Mutating a nanobody against a GNAT acetyltransferase domain

The target is an acetyltransferase (GNAT) domain-containing protein from Bacillaceae. Its binding site spans helices, loops and strands, mixing hydrophobic patches with polar and charged side chains.

Target sequence: MKTTTEVNFTKVTEQQQGAAKDIILEGFKEYFGFIDHTMNPDLNNIYRHYNMNGNAFYVGEIEDWIICTGAITKESESTARIERMSVKKEYRRQGIAQKMLFHLEKQAGKMGYSKIVMETNKEWPSAINLYNTNGYTPFKRDSQRIHMLKEL

Starting nanobody (VHH) sequence: EVQLVESGGGLVQPGGSLRLSCAASGFSIYDNGLIGWVRRAPGKGEELVAYIFPKVGWTDYADSVKGRFTISADISKNTAYLQMNSLRVEDTAVYYCAKYSDDVDPEPEHWGQGTLVTVSS

Structure prediction before any mutation:
Amino acid sequence: MKTTTEVNFTKVTEQQQGAAKDIILEGFKEYFGFIDHTMNPDLNNIYRHYNMNGNAFYVGEIEDWIICTGAITKESESTARIERMSVKKEYRRQGIAQKMLFHLEKQAGKMGYSKIVMETNKEWPSAINLYNTNGYTPFKRDSQRIHMLKEL
Amino acid sequence: EVQLVESGGGLVQPGGSLRLSCAASGFSIYDNGLIGWVRRAPGKGEELVAYIFPKVGWTDYADSVKGRFTISADISKNTAYLQMNSLRVEDTAVYYCAKYSDDVDPEPEHWGQGTLVTVSS
């Protein structure tokens, strides 16, 4: 039930990290048609990687089901990076990614950051659009990626 | 309700040019992030060819068309354009204008009907 169900955003537990990884990897498989396990070493231990100082990994839950992810990593003392944004396919287009983004921005502010950066694949225009419509602007381009920022 | 109407396709020889138009209604292309052009060649999947953020004027292109295609927008007409120069046989495809969601969904939220571009001698 999509319109009335509340999503709870909480820090990932050690027990939840497998389910969180699966959601992220399913997104990769949808987009690339394969998964290269050597390319994303943080996903091999999400709990440990994101318990480091200045980092945080959040999951969104509906009735104890993990349905989305999002993470903060420290870029500098004043700048956070957002990464690992994902939403289970059947829960997309319901504003859940936007709610996770809002949650991460609030948490980054509480952690002392004043600016957020992110990068995403240029072949993922909906993700680019998510950030742009929430106040992120492009500032740099690689051959495969677009980099965007927002002041908090 | 959102509608996207493509036009400007046709038959052209290699090395020729075409300009595609995408007239949008039901939303403002200025206010809704990006608009993209996607093509489907026979027996192939979708390829995002180009996109534009009309509000900031930021553009990007697939490597296969970089330097040959130019995307632009006319905010007053709520229309996006794809200028296609130095066309090659491999550019033959149905070209769709696409509005993307503001979500992590790789698929467009809305498509136009498509316009056929055939590049052949």

Numbering is sequential along each chain, with no antibody scheme applied. All structures and outcomes here are model predictions, and experiments might show something different.

At the start, the binder's CDR1 lay against the target helix carrying P125, I128 and N129. CDR2 reached the target's strands around P138 and R141, while CDR3 ran from that helix to the loops bearing S86, R92 and R93. Each candidate was made from the best design so far.

The first candidate carried L34W in CDR1, where the leucine rested on the target's P125, I128 and N129. The thing to know about L34W is that it was predicted to weaken the interaction. Tryptophan lost the I128 contact and the backbone hydrogen bond to N129, and some CDR2 packing went too, suggesting that the ring was too bulky here.

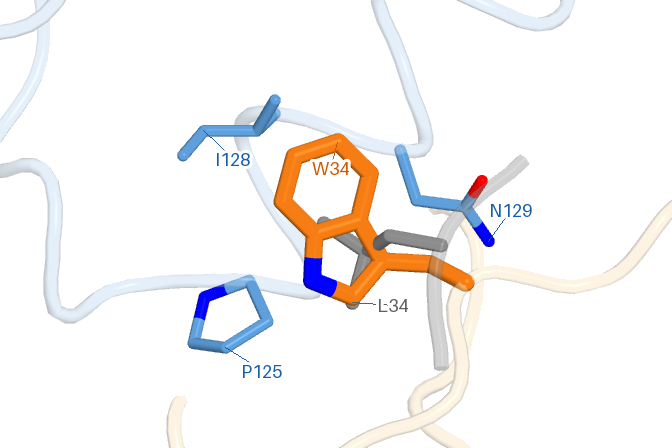
L34W beside target P125, I128 and N129, with the old side chain gray, the new one orange and target residues blue. Only one of the repeated predictions is pictured each time, with dashes for its possible hydrogen bonds; a bond that most other predictions lack is treated as absent in the text.

Next came S101T in CDR3, at a serine hydrogen-bonded to the target's S126 and, through its backbone, N129. The variant was predicted to perform on par with the starting design, which stayed in place. Threonine kept these bonds and added contact with target R93, so its extra methyl group seemed merely tolerated.

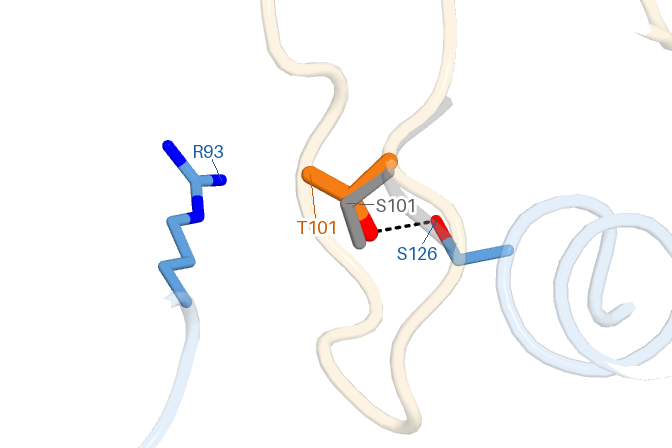
S101T with target R93 and S126.

Y100M/S101T paired that mutation with a change to the neighboring tyrosine, which lay against target P125 and S126 and bonded to N129 through its backbone. Predicted binding moved downward. The complex could not be modelled reliably, but because S101T alone had been neutral, replacing the aromatic ring with a flexible methionine was the likely cause.

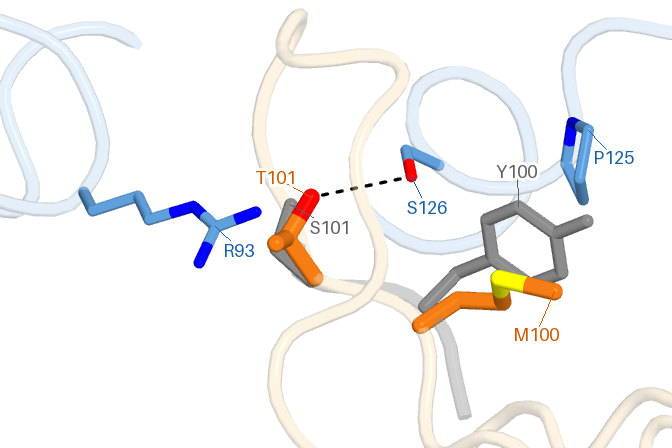
Y100M/S101T with target R93, P125 and S126.

Y100L/D103Y changed the same tyrosine along with a CDR3 aspartate that touched target R92 and hydrogen-bonded to the backbones of R93 and A127. With this pair in place, the target was predicted to be engaged far worse than by the starting design. No dependable binding geometry emerged, and the cost could not be divided between the mutations.

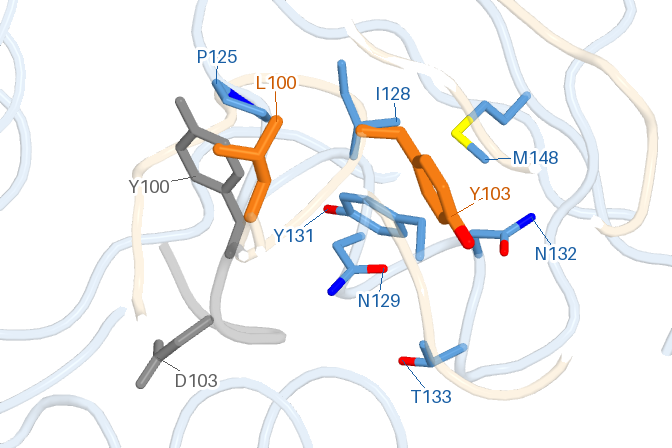
Y100L/D103Y laid onto the earlier design's pose, with target residues including P125, I128, N129 and N132.

Y100D, on its own, put a short acidic side chain where the ring met target P125 and S126. It was predicted to weaken the interaction greatly. The binder's placement was again uncertain. Since the methionine, leucine and aspartate variants all fell behind, this helix surface probably suited a broad aromatic ring.

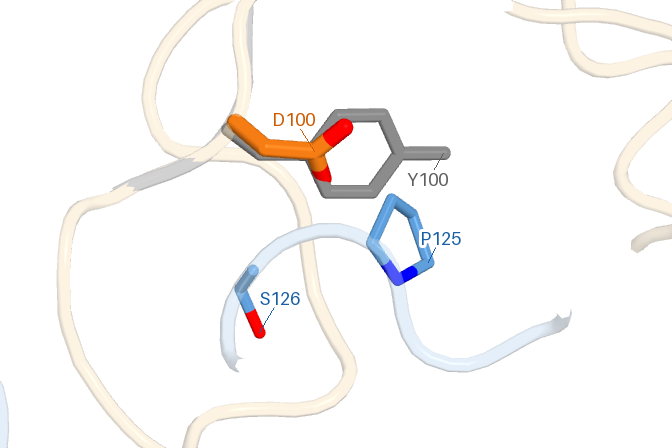
Y100D with target P125 and S126.

L34Y/D105Y replaced the leucine on target P125, I128 and N129, and a CDR3 aspartate that touched R92, formed a salt bridge with R93 and bonded through its backbone to S126. Against the target, the variant's computed performance was far worse than the starting design's. Its contacts could not be trusted, though added bulk and the loss of a charge facing arginines were both plausible causes.

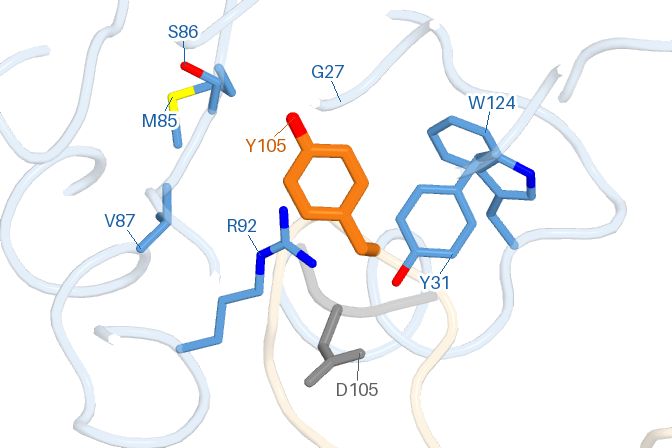
D105Y with target residues including Y31, M85, R92 and W124.

D102N/V104L altered a CDR3 aspartate that only brushed target Q98, S126, N129, L130 and T133, and a valine resting on S86 and V87. The direction of predicted binding was upward, and this became the best design so far. N102 hydrogen-bonded to target Q98 and T133 and lay against N129 and L130. L104 nestled among target M85, S86, A97, A127 and L130, its backbone bonding to W124. An amide can donate hydrogen bonds that a carboxylate cannot, and leucine reaches farther into a hydrophobic pocket than valine, so either or both may have helped.

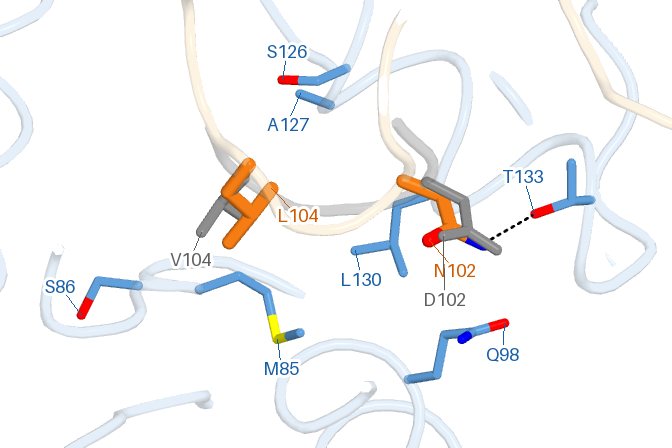
D102N/V104L with target residues including M85, Q98, A127, L130 and T133.

On that background, D103N/P106G changed the aspartate touching target R92 and R93 and a CDR3 proline lying on E30 and Y31. With these in place, modelled engagement was worse than for the best design so far. N103 still touched R93 but lost the bond to its backbone, G106 only grazed target S126, and the binder's N102 lost its bond to T133. Removing the charge or loosening the loop could each have been responsible.

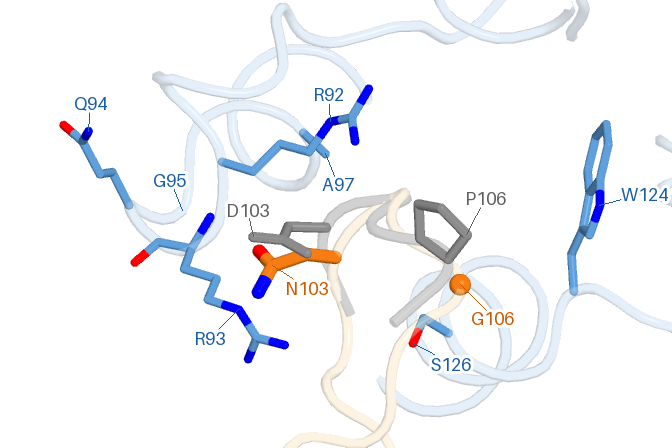
D103N/P106G with target residues including R92, R93, W124 and S126.

D103L changed only the aspartate, which lay against target R92 and R93 and bonded to the R93 backbone. The thing to know about D103L is that it greatly weakened the predicted interaction. Leucine kept only the packing against R93, and the binder's L104 lost its backbone bond to target W124. A nonpolar side chain apparently could not stand in for a hydrogen-bond acceptor beside this basic loop.

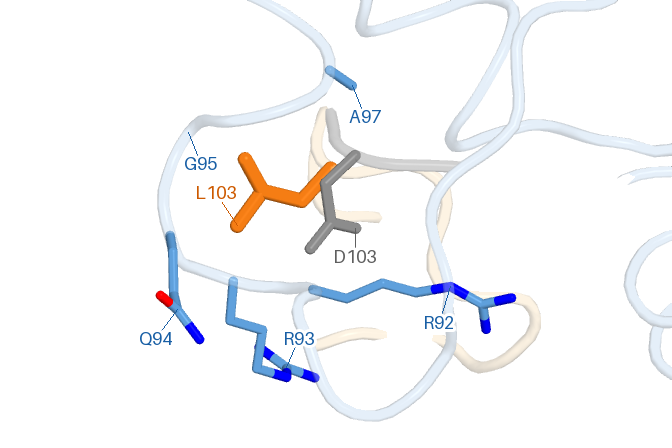
D103L with target R92, R93, Q94, G95 and A97.

F53I, in CDR2, replaced a ring that sat on target I128 and N132. The variant was predicted to perform better than the best design so far and was carried forward with D102N/V104L. Isoleucine only skimmed target I128, N132 and P138, so the contacts did not explain the gain.

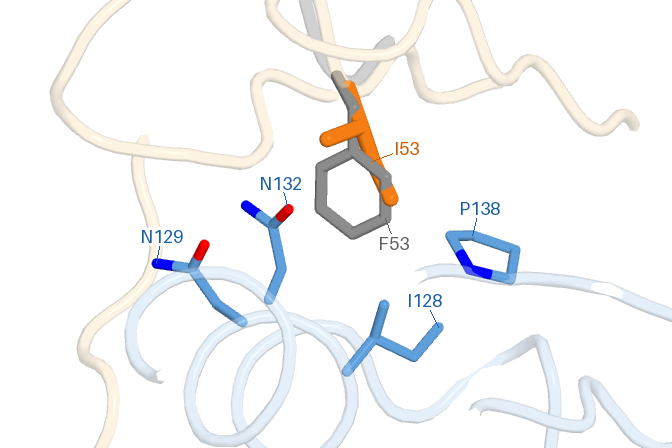
F53I with target I128, N129, N132 and P138.

L104S exchanged the leucine among target M85, S86, A97, A127 and L130 for a small polar residue. Predicted binding went down. Serine made only glancing contacts, and the binder's N102 came away from target L130. The likely cost was leaving a largely hydrophobic pocket unfilled.

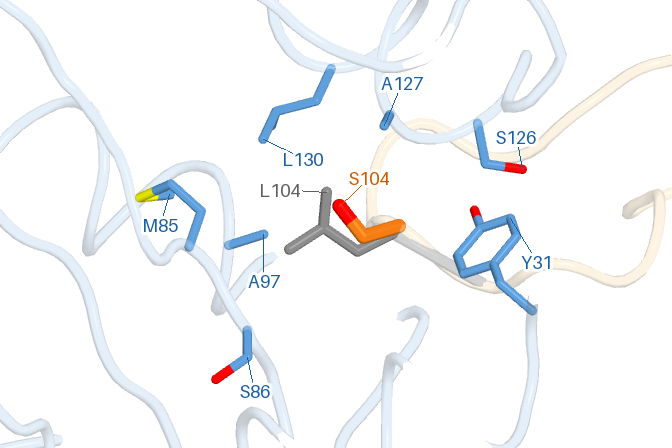
L104S with target residues including M85, S86, A97, A127 and L130.

P106Y replaced the proline on target E30 and Y31. With it in place, the target was predicted to be engaged about as well as by the best design so far, and proline stayed. Tyrosine hydrogen-bonded to the backbone of target G27 and spread across E30, Y31, R92 and W124. There seemed to be room for a ring, but the wider contact brought no evident advantage.

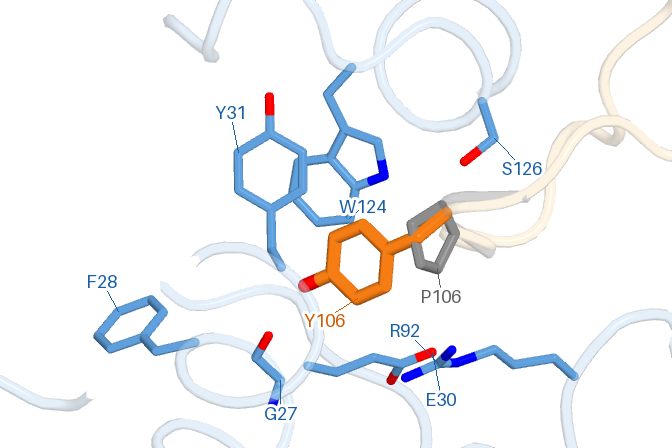
P106Y with target residues including G27, E30, Y31, R92 and W124.

S101G/L104D changed the serine, by now only loosely touching target R93, S126 and N129, and the leucine in the pocket around M85 and L130. The pair was predicted to weaken the interaction. G101 made a backbone bond to target N129, while D104 hydrogen-bonded to Y31 and gave up the pocket. By analogy with L104S, the lost packing was the likelier cause, although neither mutation was tested alone.

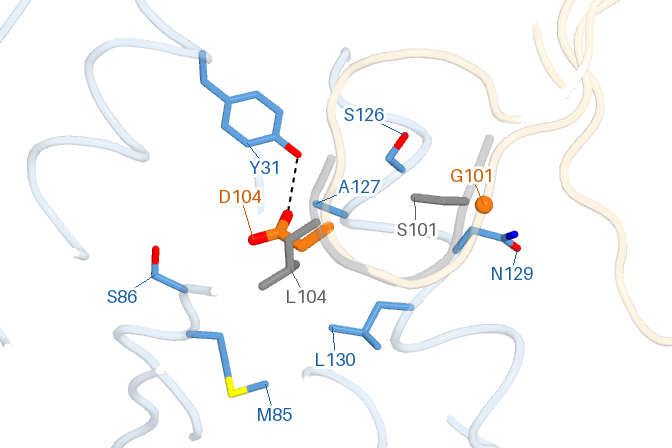
S101G/L104D with target residues including Y31, M85, N129 and L130.

E107G/E109D altered CDR3 glutamates that met target R93, the first by a backbone hydrogen bond and the second by packing. Computed performance was on par with the best design so far, which was retained. G107 had no lasting contact and D109 hardly reached R93, while the binder's D105 gained a salt bridge to target R92. These glutamates were perhaps dispensable, or their loss was offset.

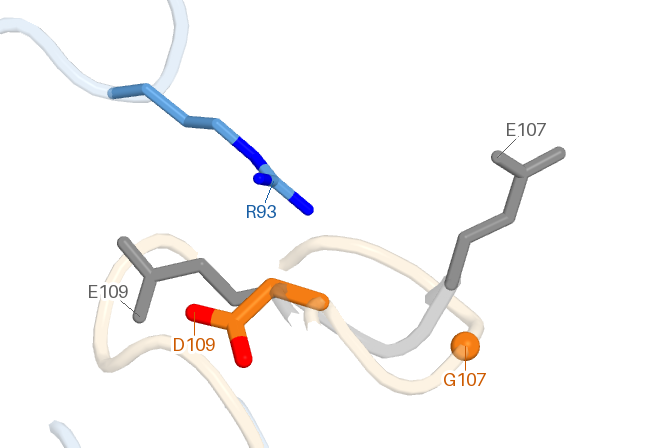
E107G/E109D with target R93.

S101D/E109D placed aspartates at the serine that grazed target R93, S126 and N129 and at the glutamate lying against R93. Predicted binding moved in neither direction, and the pair was not kept. Both aspartates formed salt bridges with R93. That arginine already had acidic neighbors, so further pairing may only have repaid the cost of stripping water from the charges.

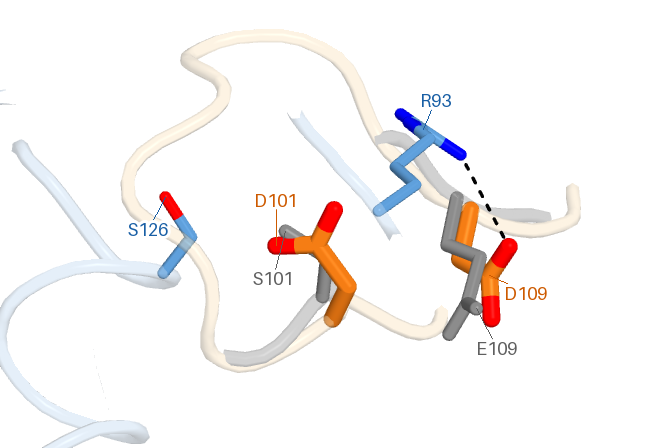
S101D/E109D with target R93 and S126.

K55R/S101G changed a CDR2 lysine with no stable target contact, together with the serine near target R93, S126 and N129. With both in place, the target was predicted to be engaged better than by the best design so far, and both were kept. R55 hydrogen-bonded to the side chain of target N132 and the backbones of N132 and Y136. G101 bonded through its backbone to N129, and the binder's D103 gained a salt bridge to R93. Arginine's broad hydrogen-bonding group and glycine's flexibility could each have contributed.

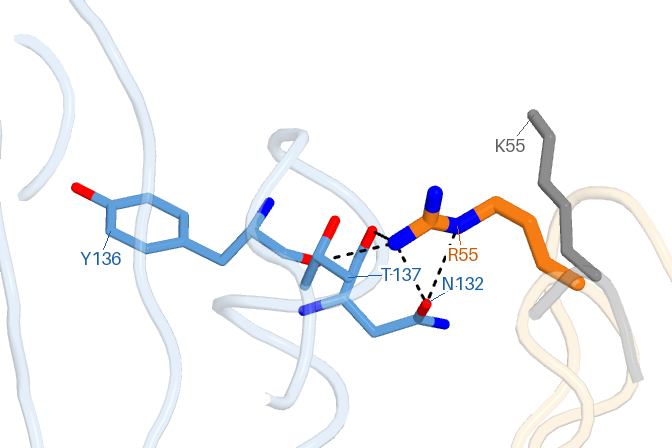
K55R with target N132, Y136 and T137.

The best design overall carried F53I/K55R/S101G/D102N/V104L. Its interface was modelled with confidence, and its predicted binding was far better than that of the start.

Final sequence: EVQLVESGGGLVQPGGSLRLSCAASGFSIYDNGLIGWVRRAPGKGEELVAYIIPRVGWTDYADSVKGRFTISADISKNTAYLQMNSLRVEDTAVYYCAKYGNDLDPEPEHWGQGTLVTVSS

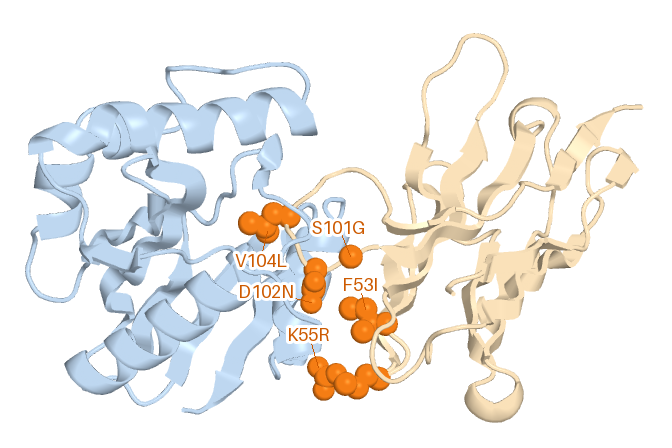
The final complex, with the target pale blue, the binder pale orange and side chains that differ from the start as orange spheres.

The predictions favor a binder whose CDR3 offers an aromatic ring at 100 against target P125, a hydrophobic leucine at 104 for the pocket around target M85, A97, A127 and L130, and an aspartate at 103, and probably at 105, facing the target's R92 and R93 loop. They prefer leucine to tryptophan at binder position 34 and isoleucine to phenylalanine at 53. The binder's R55, G101 and N102 supply hydrogen bonds, though each was favored only as part of a pair. Its W58 and D60, never varied, meet the target around R141.

The predictions argue against polar residues at binder position 104, bulky rings at 34, removing the ring at 100 and removing the acid at 103. Extra salt bridges to target R93 from binder positions 101 and 109, or a larger side chain at 106, added contacts without improving predicted binding.